The target is the ligand-binding SRPBCC domain-containing protein from Salipaludibacillus.

Target sequence: MFNLTFYYETIIDESLTEVWRFFQSTENLAQMTRLPKIAVLGDSNVYEGAKVHLRLNFLLLNFYWKGTISETVDGVYFIDEGEKLPWPIRSWQHVHTFKALSHNQTQMIDRISVSSFLPSRIMTIGLTMMFSNREKYLHHYFN

Starting nanobody binder, numbered sequentially along the chain: DVQLVESGGGLVQPGGSLRLSCAASESIEDFFYMAWYRQGPGEQRELVAVILLDDRTYYADSVKGRFTISRDNAKNMVYLLMSNLRPEDTAVYYCNRGPNSPWGQGTQVTVSS

Backbone model:
Amino acid sequence: MFNLTFYYETIIDESLTEVWRFFQSTENLAQMTRLPKIAVLGDSNVYEGAKVHLRLNFLLLNFYWKGTISETVDGVYFIDEGEKLPWPIRSWQHVHTFKALSHNQTQMIDRISVSSFLPSRIMTIGLTMMFSNREKYLHHYFN
Amino acid sequence: DVQLVESGGGLVQPGGSLRLSCAASESIEDFFYMAWYRQGPGEQRELVAVILLDDRTYYADSVKGRFTISRDNAKNMVYLLMSNLRPEDTAVYYCNRGPNSPWGQGTQVTVSS
């Protein structure tokens, strides 16, 4: 069992209000991930207590993810936490934070605390690739 | 896991002040998120105050302007300074790194005339 705390910073040329609004839908979050492909299986709204149910597709393999939005502070952060996670992931906490750098620029910092059977170096590589691709999508989306 | 121990609670008159302390068993220097929660009699636990790694703070509307969260990384301490206390602030107060992390014993605050 390996434990990892992972951070990723993304700076977006868009107002905090617009960036926050985009992130209030797990459907939008799913669209920005290329691998795995993510399908939201139910309510896609982000609010405290919301259940998150996802299908993760790695080419021909499907995995399922169940979690909860455990805490939300409007315009500041929200936390999603894993409830039933696919092997090899054993626990997951993801804090999404948002900060206005200016009226048209937003800083996002994602903090992930994860326990898994994957060595931390391998998990770091995977998360770095996922967030790097997410960052490219967000830059394109917000121009 | 980091152990967090709350202290500093007590009985206080309305309008009074208290400072709660949260002692961590490990360095808090890189803790991204630290928060105080409270649970009143027969109520659900609720978020009171948050301090982030960059020292931004956020407060529940019911305590804004009266409570101040701070931290001292050198002492591995997080504090909640409570001023102008009201009877509705009566609760067991807990510090934590998120709502689903293990909870400590908490510290009782009682505001009563």
């Amino acid at each position: 069992m390996f434990n990892l705390t992972f951070y990723y910073e993304t700076i977006i040329d868009e107002s905090l209000t617009e960036v926050w609004r985009f992130f209030q839908s797990t459907e939008n979050l799913a669209q920005m991930t290329r691998l795995p492909k993510i399908a939201v299986l139910g309510d896609s709204n982000v609010y405290e207590g919301a259940k998150v149910h996802l299908r993760l597709n790695f080419l021909l393999l499907n995995f399922y993810w169940k979690g909860t939005i455990s805490e939300t502070v409007d315009g500041v952060y929200f936390i999603d936490e894993g409830e039933k996670l696919p092997w090899p992931i054993r626990s997951w906490q993801h804090v999404h934070t948002f900060k206005a750098l200016s009226h048209n620029q937003t800083q996002m910092i994602d903090r992930i605390s994860v326990s898994s059977f994957l060595p931390s170096r391998i998990m770091t590589i995977g998360l770095t690739m996922m967030f790097s691709n997410r960052e490219k999508y967000l830059h394109h989306y917000f121009n | 896991d980091v152990q967090l121990v709350e202290s500093g609670g007590g009985l206080v008159q309305p309008g009074g002040s208290l400072r709660l302390s949260c002692a961590a068993s490990e360095s808090i220097e890189d803790f991204f998120y630290m928060a105080w929660y409270r649970q009143g009699p027969g109520e659900q636990r609720e978020l009171v105050a948050v301090i982030l790694l960059d020292d931004r703070t956020y407060y529940a509307d019911s305590v804004k302007g009266r409570f101040t969260i701070s931290r001292d990384n050198a002492k591995n301490m997080v504090y909640l300074l409570m001023s102008n206390l009201r009877p509705e602030d009566t609760a067991v107060y807990y510090c934590n790194r998120g709502p689903n992390s293990p909870w400590g014993q908490g510290t009782q605050v009682t505001v009563s005339s």

All structures here are computed, and every statement about binding is a prediction from those models rather than a measurement.

Q: What do the substitutions F32T/R97E, in the binder's CDR1 and CDR3, do to the starting design?

A: The variant is predicted to bind more weakly, so the start remains the parent sequence. In the parent, binder Phe32 rests against target Tyr7, Val95, Thr97, Ile109 and Arg111, while binder Arg97 lies near the like-charged Arg111. Glutamate could relieve that repulsion, but threonine gives up much nonpolar surface, which may matter more. The variant cannot be placed reliably on the target, so its contacts are unknown.

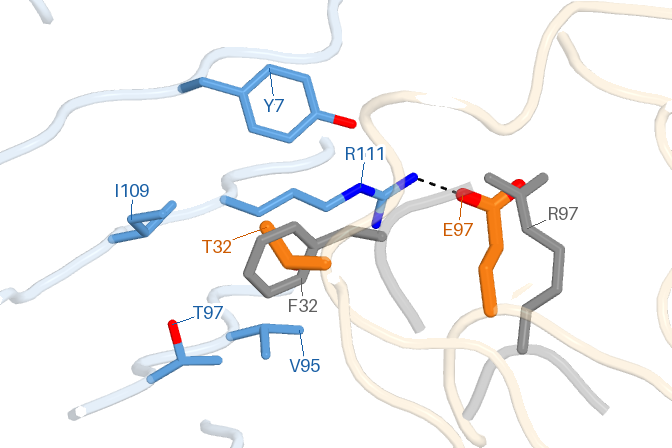
F32T/R97E near target Tyr7, Val95, Thr97, Ile109 and Arg111, with old side chains gray, new ones orange and target residues blue. In every panel, a dashed line is a polar contact in that particular model; the description keeps to bonds found in a majority of the models.

Q: How does D54K/R56F, in CDR2, fare?

A: It is predicted to be deleterious and is dropped. Binder Asp54 forms a salt bridge with target Lys99, and binder Arg56 touches that lysine while hydrogen-bonding to the backbone of target Phe98. No dependable pose emerges, but a lysine would probably repel Lys99, and a phenylalanine side chain cannot donate the hydrogen bond.

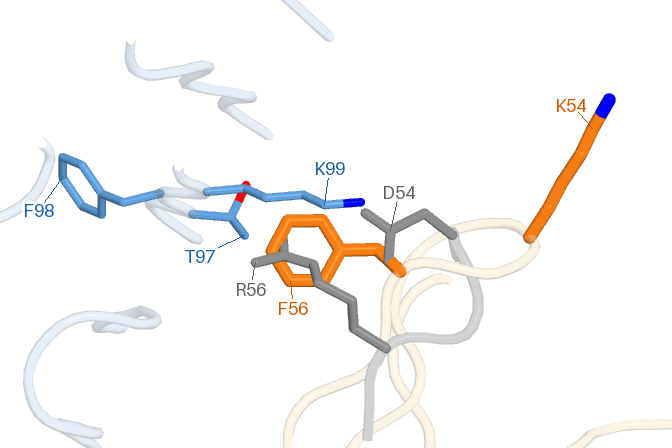
D54K/R56F with target Thr97, Phe98 and Lys99.

Q: What about V50I/Y58R, also in CDR2?

A: This design is expected to be a much weaker binder, and the parent stays. Binder Val50 touches target Tyr77, and binder Tyr58 lies against target Val73 and Val76. Isoleucine adds bulk, and arginine brings a charge to a nonpolar patch. Either could be costly, though the variant's placement is too uncertain to tell.

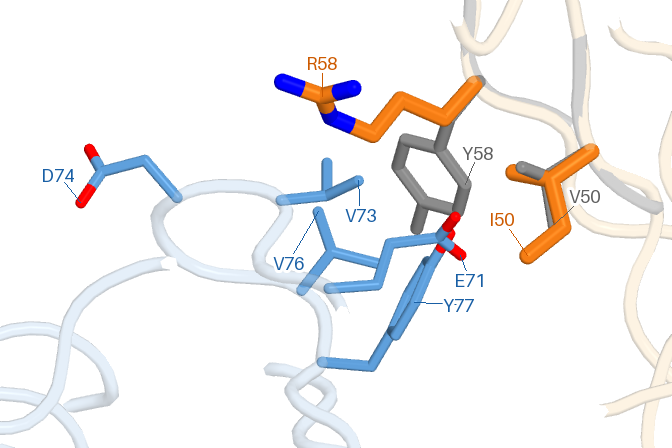
V50I/Y58R laid onto the parent's pose, near target Glu71, Val73, Val76 and Tyr77.

Q: What follows from F31Y alone, in CDR1?

A: The variant is predicted to bind worse and is set aside. It adds only a hydroxyl to binder Phe31, which has no lasting contact with the target. The pose becomes uncertain, and the parent's contacts do not explain why.

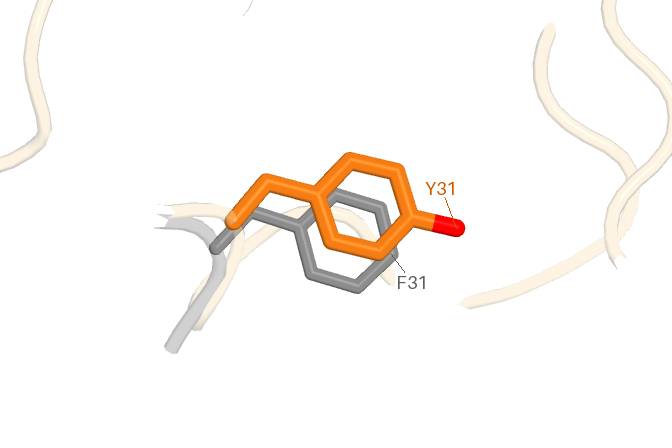
F31Y, with no target residue close enough to be drawn.

Q: How does L52R/N100K, spanning CDR2 and CDR3, compare with the parent?

A: It is predicted to bind far more weakly and is not kept. Binder Leu52 only grazes target Val76, while binder Asn100 touches and hydrogen-bonds to target Glu81. Lysine could complement that glutamate, whereas arginine may sit poorly beside a valine. Without a trustworthy pose, this step cannot separate the two effects.

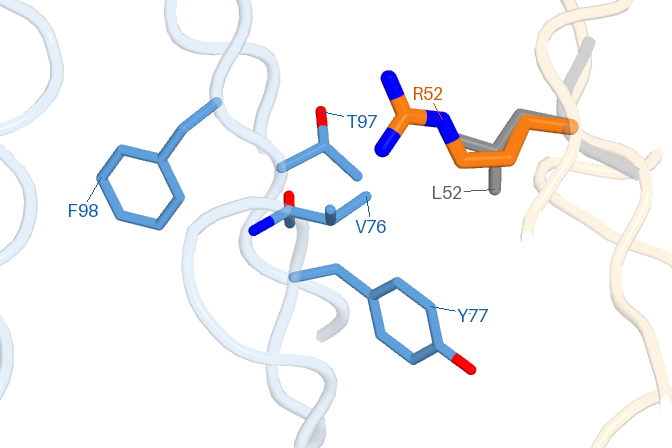
L52R laid onto the parent's pose, near target Val76, Tyr77, Thr97 and Phe98.

Q: What happens with F32D/P99N?

A: The pair is predicted to be strongly deleterious, leaving the parent in place. Aspartate puts a charge where binder Phe32 met the nonpolar target Val95 and Ile109. Binder Pro99, in CDR3, contacts target Ser70 and Glu71, and replacing its rigid ring may loosen the loop. Both reasons are inferences, since the model settles on no clear pose.

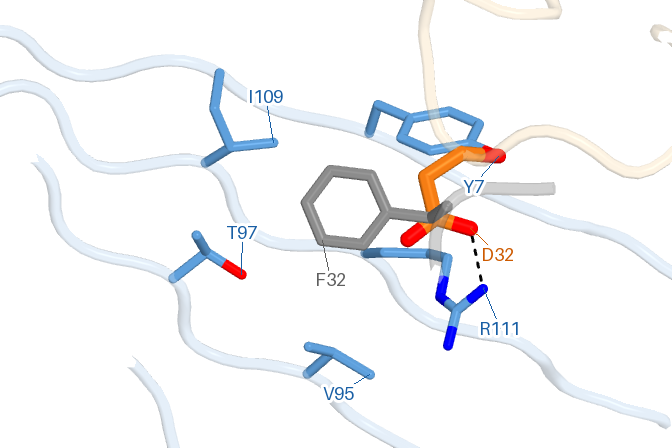
F32D near target Tyr7, Val95, Thr97, Ile109 and Arg111.

Q: And with F32S/D54E/P99E?

A: A weaker binder is expected, and the variant is discarded. Its position on the target is unresolved. Glu54 retains the charge that pairs with target Lys99, but Ser32 offers little nonpolar surface, and Glu99 could bring an acid close to target Glu71.

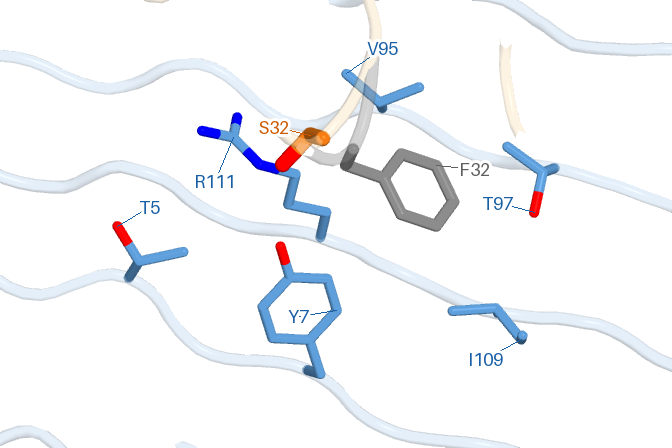
F32S laid onto the parent's pose, near target Tyr7, Val95, Thr97, Ile109 and Arg111.

Q: What is the effect of D54M/Y58F?

A: The design is predicted to bind worse, so the parent holds. Methionine cannot make the salt bridge to target Lys99, and phenylalanine keeps the ring beside target Val73 and Val76 but lacks the hydroxyl. The missing charge is a plausible cause, though no reliable pose supports it.

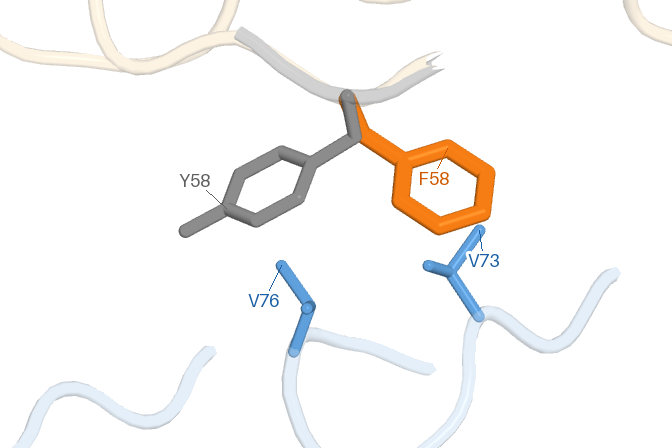
Y58F laid onto the parent's pose, beside target Val73 and Val76.

Q: Where does F32Y/V50L/Y58W lead?

A: It is predicted to bind much worse and is abandoned. All three substitutions enlarge side chains that already touch the target, at Val95 and its neighbors, at Tyr77 and at the Val73 and Val76 pair, respectively. Crowding is possible, but the model gives no firm arrangement in which to check.

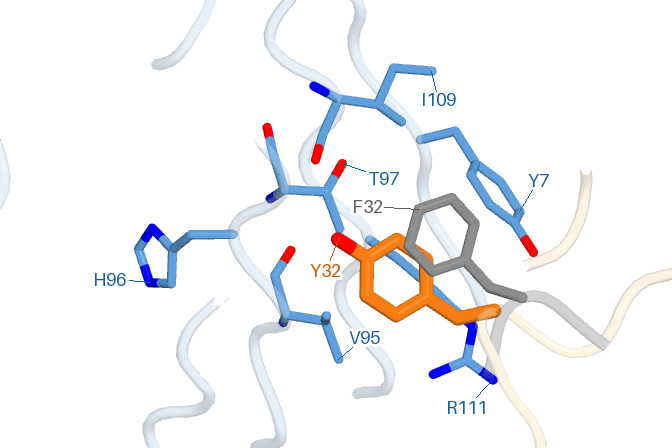
F32Y laid onto the parent's pose, near target Tyr7, Val95, Thr97, Ile109 and Arg111.

Q: What does P99L do by itself?

A: This substitution is predicted to be deleterious and is not adopted. Binder Pro99 sits against target Ser70 and Glu71, and with leucine the complex is no longer modeled with confidence. Proline's compact shape or its restraint of the backbone may be useful here, which would also fit the asparagine and glutamate variants.

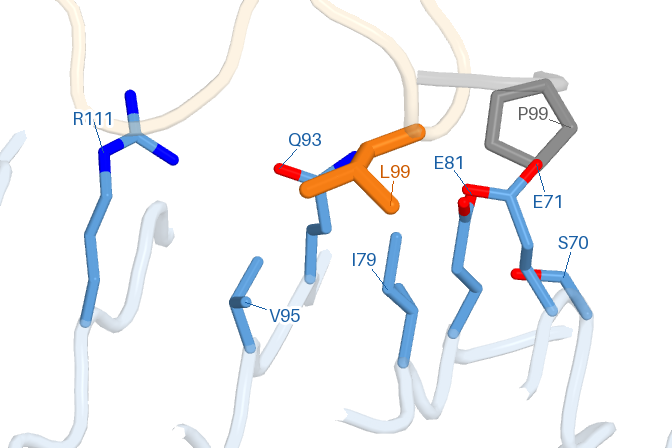
P99L laid onto the parent's pose, near target Ser70, Glu71, Ile79 and Glu81.

Q: How does R56W/R97K turn out?

A: It is expected to be a far weaker binder, and the parent is retained. Lys97 preserves the positive charge near target Arg111, while bulky tryptophan replaces the arginine that reaches the backbone of target Phe98. The pose is undetermined, but losing that hydrogen bond could contribute, as with R56F.

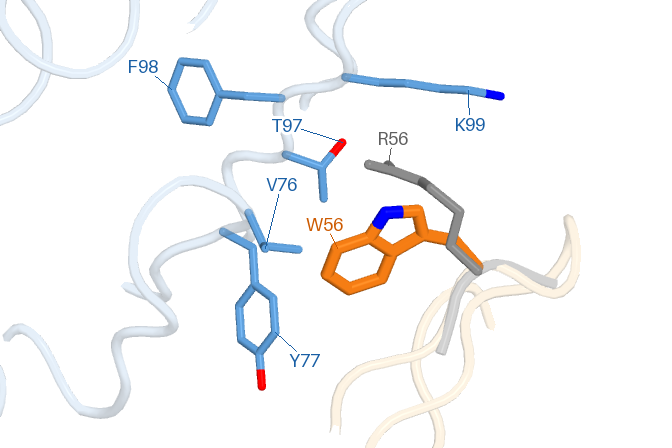
R56W laid onto the parent's pose, near target Thr97, Phe98 and Lys99.

Q: What comes of combining F32Y/Y58R?

A: The combination is predicted to bind much more weakly and is rejected. It adds a hydroxyl near target Val95 and Ile109 and a charge near target Val73 and Val76, and yields no credible pose. Each substitution has appeared before with a large predicted loss, but neither has been tested alone.

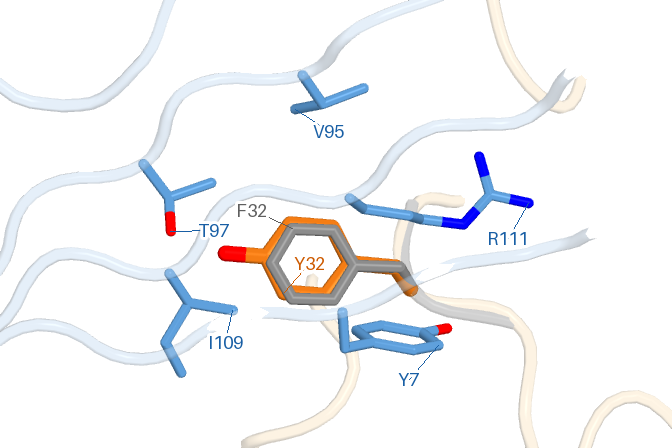
F32Y laid onto the parent's pose, near target Tyr7, Val95, Thr97, Ile109 and Arg111.

Q: What about F32L/Y58H, at the same two positions?

A: This variant is predicted to bind more tightly and becomes the parent sequence. Binder Leu32 keeps phenylalanine's contacts except target Tyr7, and binder His58 keeps target Val73 but lets go of Val76. In CDR3, Arg97 and Asn100 gain backbone hydrogen bonds with target Arg111 and Glu81, respectively, and Pro99 reaches Glu81. Binder Tyr33 loses its hydrogen bond to target Tyr77. The smaller side chains may let CDR3 settle closer, though neither can be credited alone.

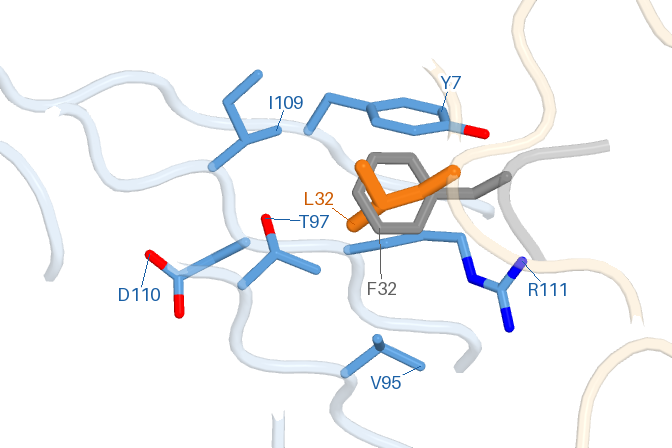
F32L near target Tyr7, Val95, Thr97, Ile109 and Arg111.

Q: How does the new parent respond to F31Y/L32F/Y33R, in CDR1?

A: The trio is predicted to be beneficial and is carried forward. Binder Tyr33 had hydrogen-bonded to target Glu71 and touched Tyr77 and Ile79, whereas Arg33 forms a salt bridge with Glu71. The pose shifts, and the restored Phe32 now meets target Tyr77, Ile79 and Val95, leaving Thr97, Ile109 and Arg111. Binder Pro99 also reaches Ile79.

Tyr31 makes no stable contact, where Phe31 had brushed target Tyr7. The backbone hydrogen bonds from binder positions 30, 33 and 97 disappear, as does Val50's contact with Tyr77. The new charge pair and the relocated ring plausibly outweigh these losses.

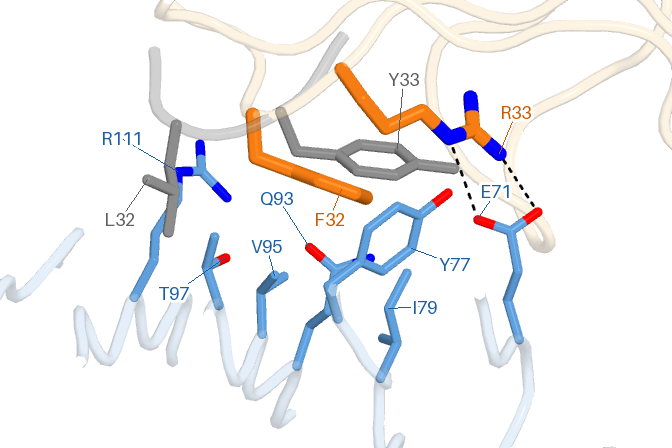
L32F/Y33R near target Glu71, Tyr77, Ile79, Val95 and Arg111.

Q: What does M34S/G98N, in CDR1 and CDR3, bring?

A: The result is expected to be a stronger binder and takes over as parent. Position 34 has no persistent target contact before or after, but Asn98 hydrogen-bonds to target Gln93, which glycine did not engage. Binder Tyr31 now also bonds to Gln93 and leans on target Arg111, and binder Arg33 gains a hydrogen bond to target Tyr77. Binder Leu52, Pro99 and Asn100 lose packing against target Tyr77, Ser70 and Glu81, respectively. The added polar links may explain the gain, although Ser34 could act indirectly.

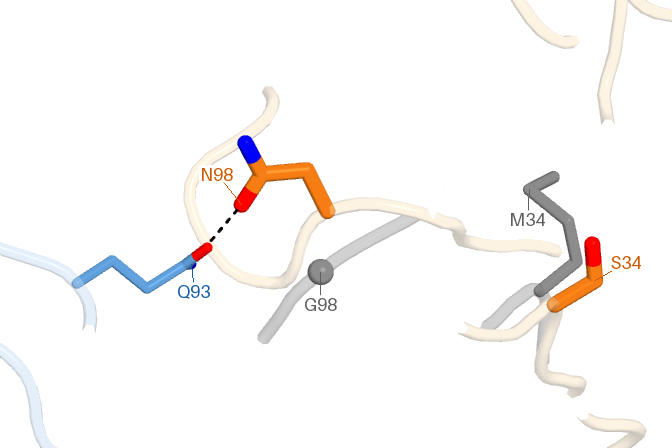
M34S/G98N with target Gln93.

Q: What is the outcome of Y31T/F32Q?

A: The design is predicted to bind far worse, so the parent stands. Binder Thr31 loses tyrosine's hold on target Gln93 and Arg111. Binder Gln32 touches target Val95 and Arg111 but no longer Tyr77 or Ile79, and the salt bridge from binder Asp54 to target Lys99 disappears. Leu52 and Asn100 regain their packing, evidently without compensating. Removing both rings probably leaves CDR1 with too little grip on the target's strands.

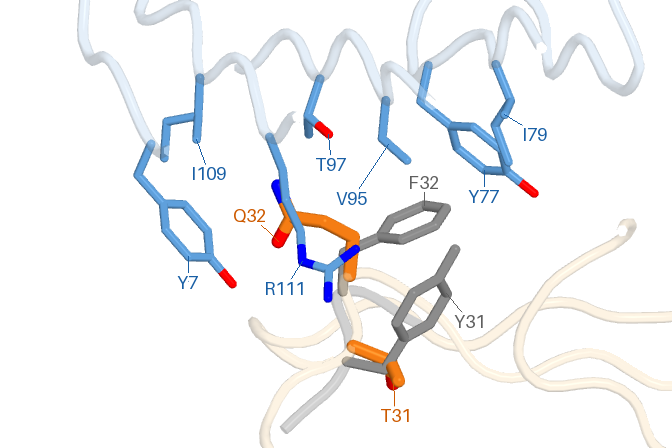
Y31T/F32Q near target Tyr77, Ile79, Val95 and Arg111.

Q: What does N100K do on its own?

A: It is predicted to bind better and is kept. Binder Asn100 offered target Glu81 a hydrogen bond, whereas Lys100 lies along that glutamate and forms a salt bridge with it. Binder Pro99 loses contact with target Ile79, but the charge pairing appears to be worth more. The earlier predicted loss with L52R/N100K may therefore reflect Arg52 or the different parent.

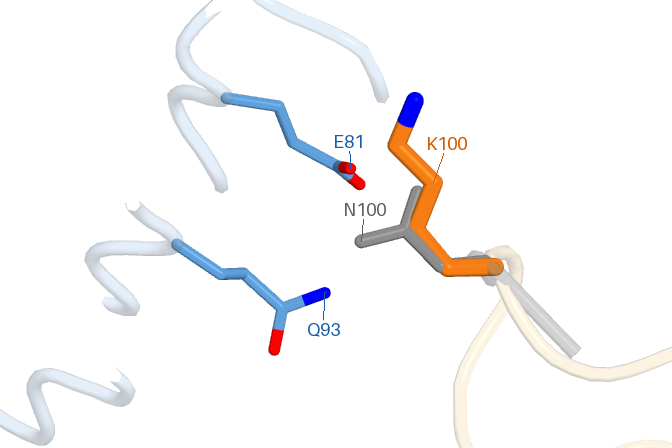
N100K near target Glu81 and Gln93.

The best design overall carries F31Y/Y33R/M34S/Y58H/G98N/N100K. Its interface is modeled with confidence, and it is predicted to bind far more tightly than the start.

Final sequence: DVQLVESGGGLVQPGGSLRLSCAASESIEDYFRSAWYRQGPGEQRELVAVILLDDRTHYADSVKGRFTISRDNAKNMVYLLMSNLRPEDTAVYYCNRNPKSPWGQGTQVTVSS

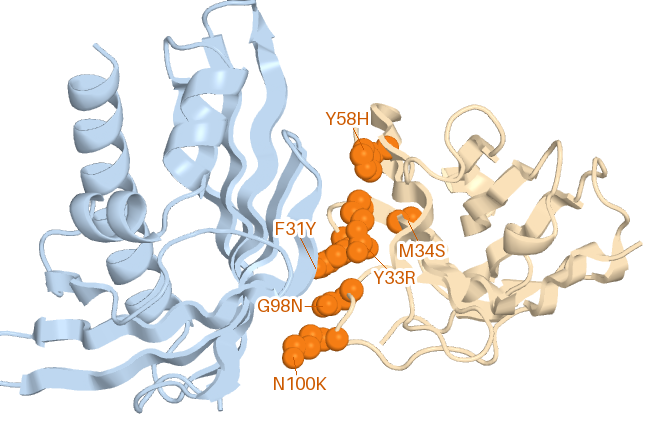
The whole final complex, with the target pale blue, the binder pale orange and side chains that differ from the start as orange spheres.

The predictions favor a binder that covers a nonpolar patch on the target's strands and matches the charges around it. At binder position 32 they favor a hydrophobic side chain, with phenylalanine meeting target Tyr77, Ile79 and Val95 in the final pose. Binder Arg33 and Lys100 pair with target Glu71 and Glu81, and binder Asp54 with target Lys99. Hydrogen bonds complete the site: binder Tyr31 and Asn98 reach target Gln93, binder Arg56 reaches the Phe98 backbone, and framework Tyr37 reaches Glu71. A modest ring, His58, suits target Val73. Tyr31 shows that context matters, since it is predicted to be deleterious alone and finds its partners only in a later design.

The predictions disfavor polar or charged residues at position 32, arginine or tryptophan at 58, aromatics in place of Arg56, and the loss of Asp54 or Pro99. Apart from P99L, these warnings rest on combined substitutions, mostly in the starting design, so the share of each remains uncertain.